# Designing a minibinder for a GAF domain-containing protein

The target is a GAF domain-containing protein from Pseudomonadota.

Target sequence: MSNSNPNVILPALASVASALQEGQPAEVVWETIEQALTQVYGQRLFTVLAYDEQSSRLGRLHSNRPDINPVGGFKRVTRSMWADHVLHRGDMFIGSTREDIKAVFSEYEVLWSIGCESVLNIPVRKNGVTIGTMNLLAGAGQYDHADVRLALVFAQLAVVPLEASLDRLRELGEPDHMEQV

Starting binder: MDNFEELAEIFREEGVSEEDIEEMRAALSTGDPKTQAQNALFFILFQQKKKGIDSERIRQLRDFLLDLIDFFSQ

Every structure and binding outcome described here is computed rather than measured.

## Mutant 1

Q: What does L66M do in the binder's fourth helix?

A: Predicted affinity increases, and this mutant becomes the parent sequence. Like leucine, methionine lies against target E99 and K102, with a backbone hydrogen bond to K102. Its flexible chain may fit better, but the unchanged contacts do not explain the gain.

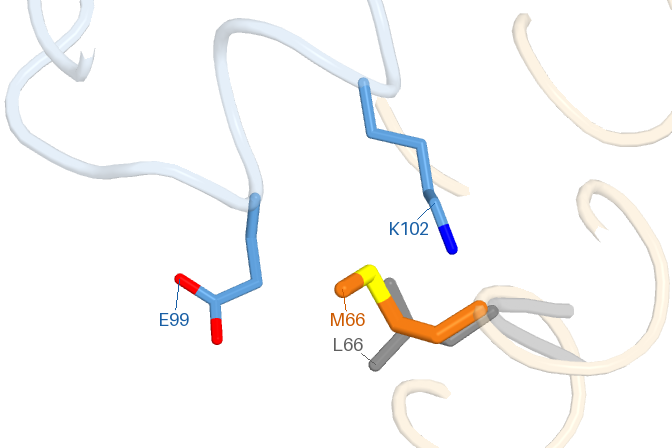
L66M beside target E99 and K102, with the old side chain gray, the new one orange and target residues blue. The close-ups each come from a single predicted structure, whose polar contacts are dashed; the text follows the consensus of the predictions, so the two can differ.

## Mutant 2

Q: How do A27W in helix 2 and L41Y and F43L in helix 3 fare?

A: They are predicted to weaken binding and are dropped. Tryptophan extends alanine's contact with target M81 to S80 and D84, while binder L43 still meets M81. Tyrosine trades target K102 for E99 and D100, and binder Q38 shifts its hydrogen bonding from the K102 and F105 backbones to A103. Added bulk may disturb the fit.

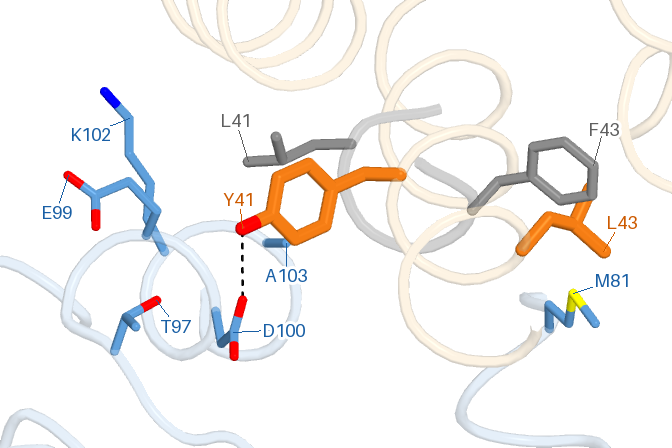
L41Y and F43L with target M81, E99, D100, K102 and A103.

## Mutant 3

Q: What follows from N39H and K49Q in helix 3, with I69S in helix 4?

A: Predicted affinity decreases sharply, so the parent sequence stays. Originally, binder N39 hydrogen-bonds to target M81's backbone, K49 bonds to target I94 and S96, and I69 rests on target K102 and Y108. The mutant cannot be placed reliably, leaving its contacts unknown.

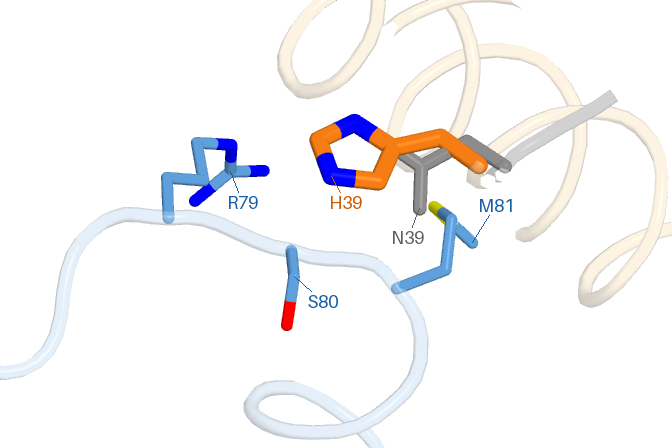
N39H with target R79, S80 and M81.

## Mutant 4

Q: Does A27V in helix 2 make a difference?

A: Predicted affinity holds steady, and alanine stays. Valine reaches beyond target M81 to R79 and S80, but the extra contact brings no evident benefit.

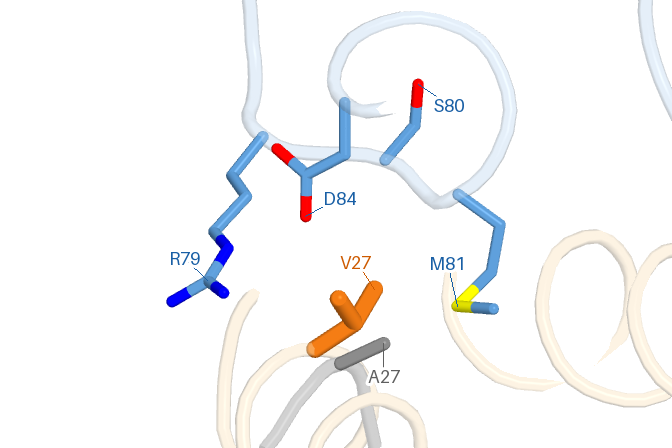
A27V with target R79, S80, M81 and D84.

## Mutant 5

Q: What happens when I69D puts a charge on helix 4?

A: It is predicted to weaken binding greatly and is discarded. Isoleucine's packing on target K102 and Y108 becomes a salt bridge and a hydrogen bond, while binder D70 and S73 lose their bonds to Y108. The new polar contacts probably cannot repay the lost packing and the cost of stripping water from aspartate.

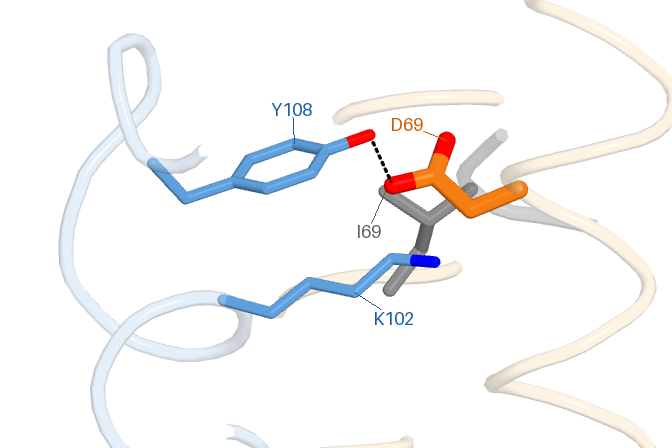
I69D with target K102 and Y108.

## Mutant 6

Q: What about N39E and K49Y in helix 3, plus S73D in helix 4?

A: Predicted affinity decreases, and none is kept. Glutamate preserves asparagine's contacts with target S80 and M81, but tyrosine gives up lysine's bonds to target I94 and S96 and only grazes T97. Aspartate retains serine's bond to target Y108 while sitting near E109, which may repel it.

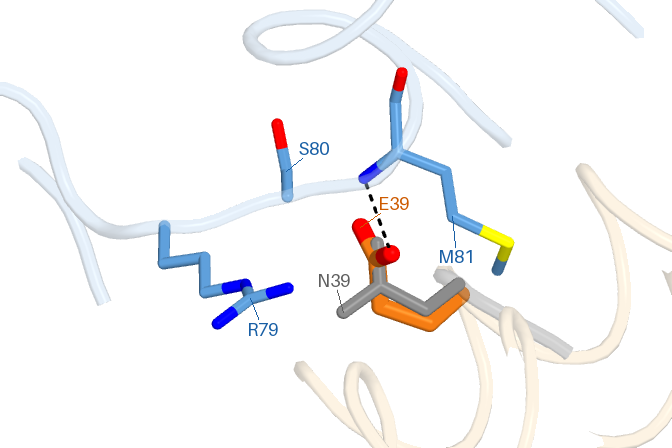
N39E with target R79, S80 and M81.

## Mutant 7

Q: How does the binder respond to K51R in helix 3?

A: Predicted binding is essentially unchanged, so lysine remains. Both side chains are positive, and neither touches the target consistently.

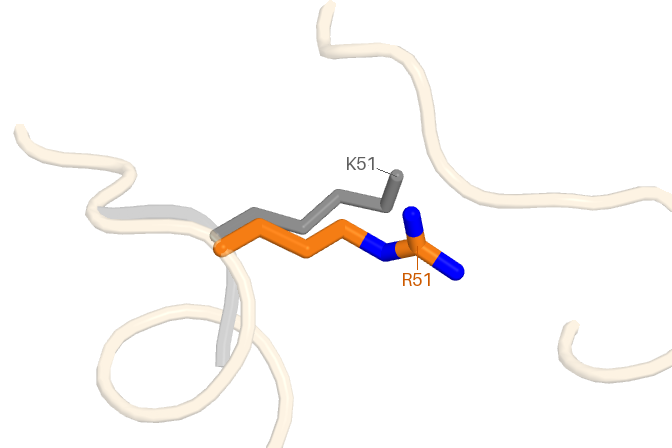
K51R, with no target residue close enough to draw.

## Mutant 8

Q: What comes of F42Y and F43M in helix 3, with the reversal M66L?

A: Predicted affinity stays level, and the parent sequence is retained. Tyrosine keeps phenylalanine's contacts with target M81, W82, F93 and V104, adding a hydrogen bond to H85. Binder positions 43 and 66 keep their partners. Since methionine was favored at 66 earlier, gains and losses may cancel.

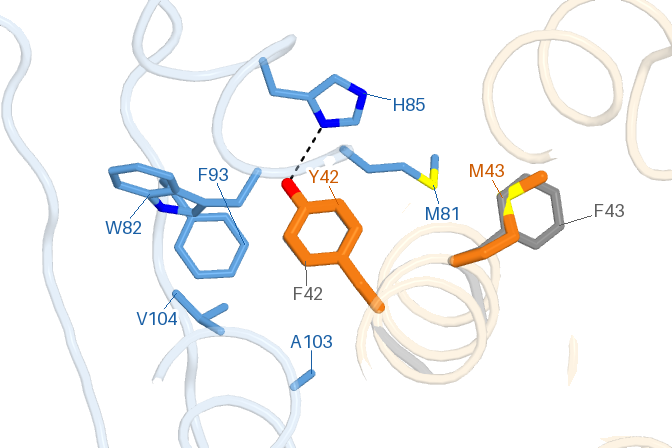
F42Y and F43M with target M81, W82, H85, F93 and V104.

## Mutant 9

Q: Where do T35E and K49R in helix 3 and R62I in helix 4 lead?

A: Together they are predicted to strengthen binding, and all enter the parent sequence. Glutamate hydrogen-bonds to target T78, where threonine only packed. Arginine keeps the bond to target I94's backbone and exchanges S96 for a salt bridge with D100. Isoleucine brushes target E99, and binder M66 now reaches target W112. Any of these could contribute.

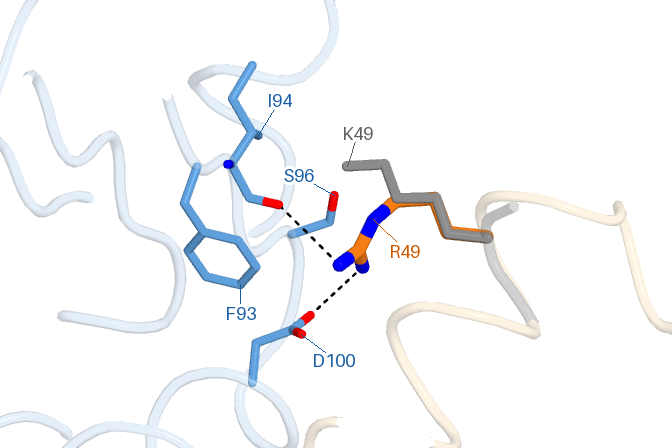
K49R with target F93, I94, S96 and D100.

## Mutant 10

Q: How does A27V behave in this parent sequence?

A: Again, predicted affinity hardly moves, and the mutation is set aside. As before, valine adds target R79 and S80 to alanine's contact with M81.

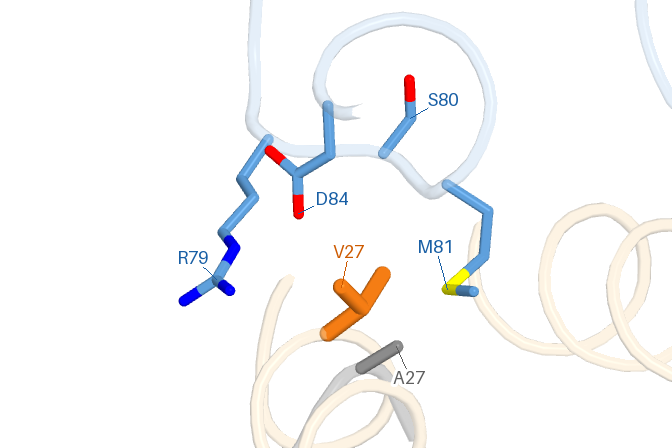
A27V beside target R79, S80, M81 and D84.

## Mutant 11

Q: What if A27V comes with E23Y in helix 2 and F64Y in helix 4?

A: Predicted affinity increases, and all three are carried forward. Binder Y23 gives up glutamate's salt bridge with target R89, stays against M81, and replaces a like-charge pairing with D84 by packing and a hydrogen bond. Valine again spans target R79 to M81, while position 64 makes no lasting contact. Relieved repulsion is a plausible cause, though E23Y is not tested alone.

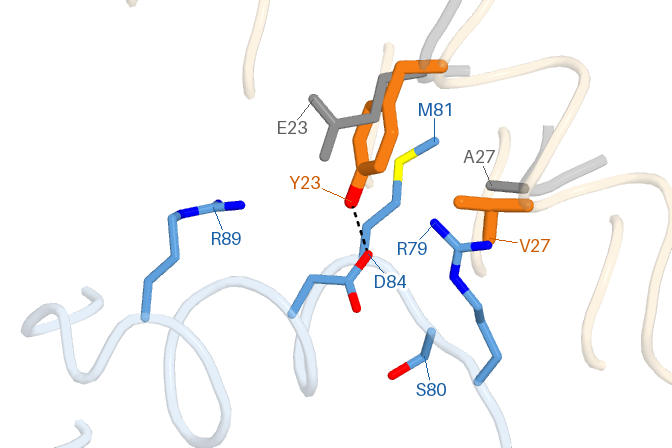
E23Y and A27V with target R79, S80, M81, D84 and R89.

## Mutant 12

Q: What do K34T, Q38L and F42V do in helix 3?

A: Predicted affinity decreases steeply, and they are rejected. No dependable bound structure emerges. In the parent sequence, binder K34 and Q38 hydrogen-bond to the target backbone, at S106 and at K102 and F105 respectively. Leucine's side chain cannot make such bonds, and valine probably underfills phenylalanine's hydrophobic site.

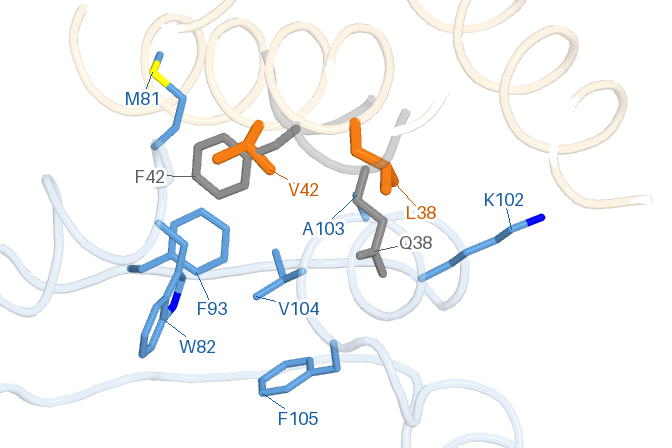
F42V and Q38L with target M81, W82, F93, K102, V104 and F105.

## Mutant 13

Q: What is the effect of E19A in helix 2?

A: Binding is predicted to stay much the same, so glutamate remains. Neither residue steadily engages the target, which may be why the charge matters little.

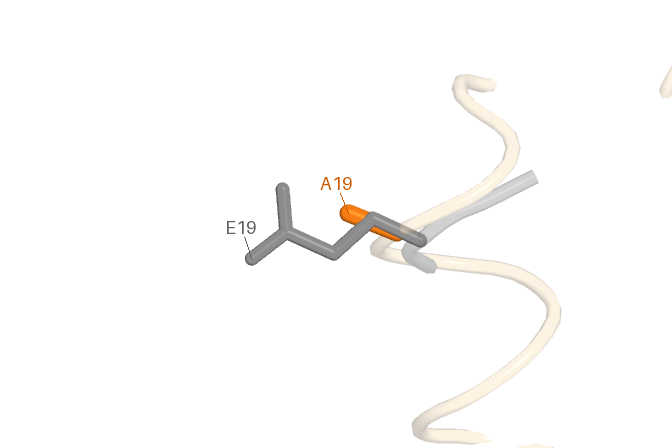
E19A, with no target residue near enough to show.

## Mutant 14

Q: How does F42M fare alongside the reversals V27A and R49K?

A: The set is predicted to weaken binding markedly and is dropped. Methionine keeps target M81, W82 and F93 but loses V104. Alanine merely skims target R79, giving up valine's packing, while lysine retains the D100 salt bridge and bonds to I94's backbone. Binder M24, E35 and M66 also lose contacts, suggesting a generally looser fit.

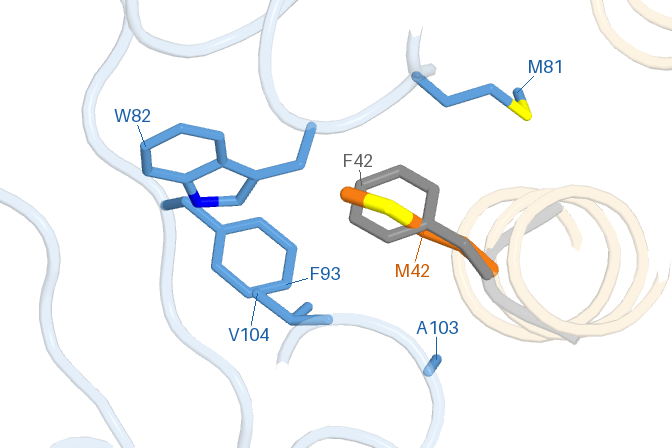
F42M with target M81, W82, F93, A103 and V104.

## Mutant 15

Q: And if R49K accompanies N39D and L41V in helix 3?

A: A large decrease in predicted affinity leaves the parent sequence in place. Aspartate keeps asparagine's bond to target M81's backbone but adds a charge. Valine holds target A103 without reaching K102, and lysine bonds to target I94 instead of D100. Lost packing and altered charge pairing may both matter.

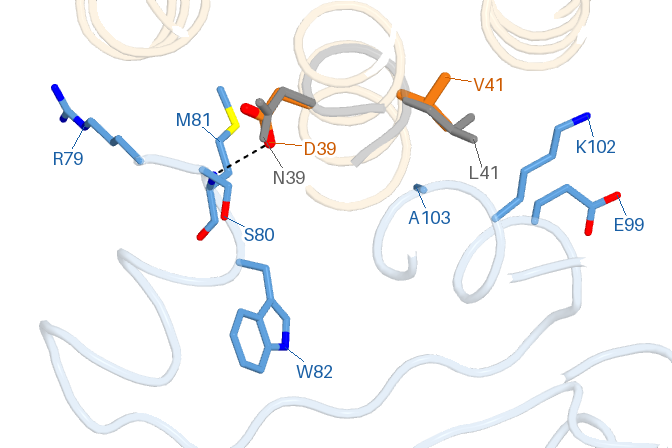
N39D and L41V with target S80, M81, K102 and A103.

## Mutant 16

Q: What results from V27K in helix 2, with F46L and R49P in helix 3?

A: They are predicted to weaken binding severely, and none is kept. Lysine forms a salt bridge with target D84 but lies near positive R79, where valine packed. Leucine keeps target H85 and adds F93. Proline loses arginine's salt bridge with target D100 and, lacking a backbone amide hydrogen, may distort the helix.

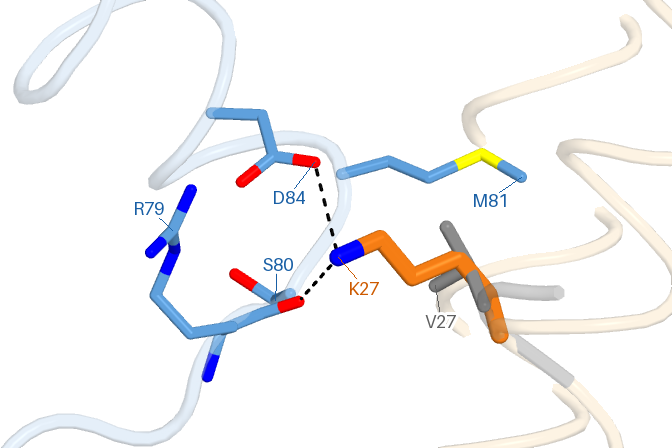
V27K with target R79, S80, M81 and D84.

## Mutant 17

Q: What do A26D, I44T and F72L do in helices 2, 3 and 4?

A: Predicted affinity increases, and all three are kept. Alanine scarcely reaches target R79, whereas aspartate forms a salt bridge with it. Binder positions 44 and 72 have no stable target contact before or after, so the charge pair is the likeliest explanation, though it is not isolated.

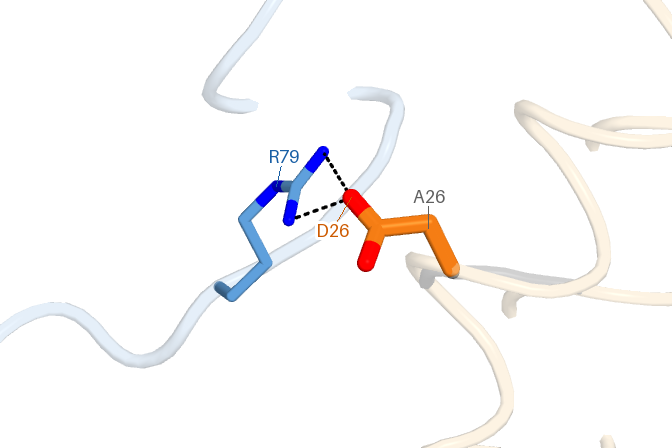
A26D with target R79.

## What this target wants from a binder

Mutant 17 is the best design overall, with predicted binding far stronger than at the start. It carries E23Y, A26D, A27V, T35E, I44T, K49R, R62I, F64Y, L66M and F72L.

Final binder: MDNFEELAEIFREEGVSEEDIEYMRDVLSTGDPKEQAQNALFFTLFQQRKKGIDSERIRQLIDYLMDLIDFLSQ

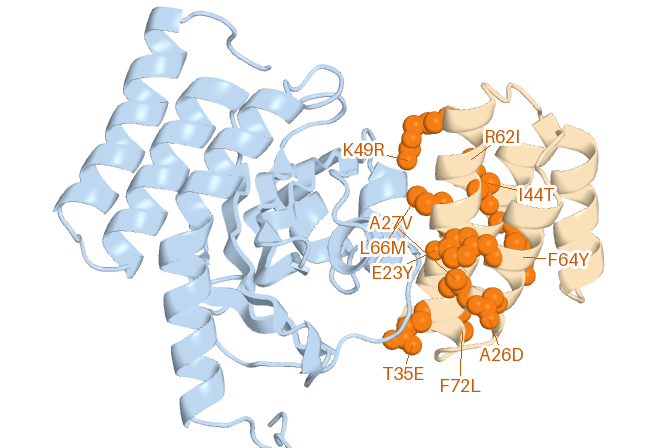
The final complex, with the target pale blue, the binder pale orange and side chains that differ from the start as orange spheres.

The predictions favor an aromatic residue at binder position 42, against target M81, W82, F93 and V104. Around target K102 they favor nonpolar side chains with enough reach: binder L41, M66 and I69, the last also covering target Y108.

Polar contacts surround this packing. Binder K34, Q38 and N39 hydrogen-bond to the target backbone. The favored combinations also pair binder Y23 with target D84, D26 with target R79, E35 with target T78, and R49 with target D100. Alanine or valine suits binder position 27.

The clearest thing to avoid is aspartate at binder position 69, despite its salt bridge. Less certainly, because the mutations come in groups, the predictions disfavor smaller side chains at 41 and 42, replacing Q38 or N39, tryptophan or lysine at 27, and proline at 49.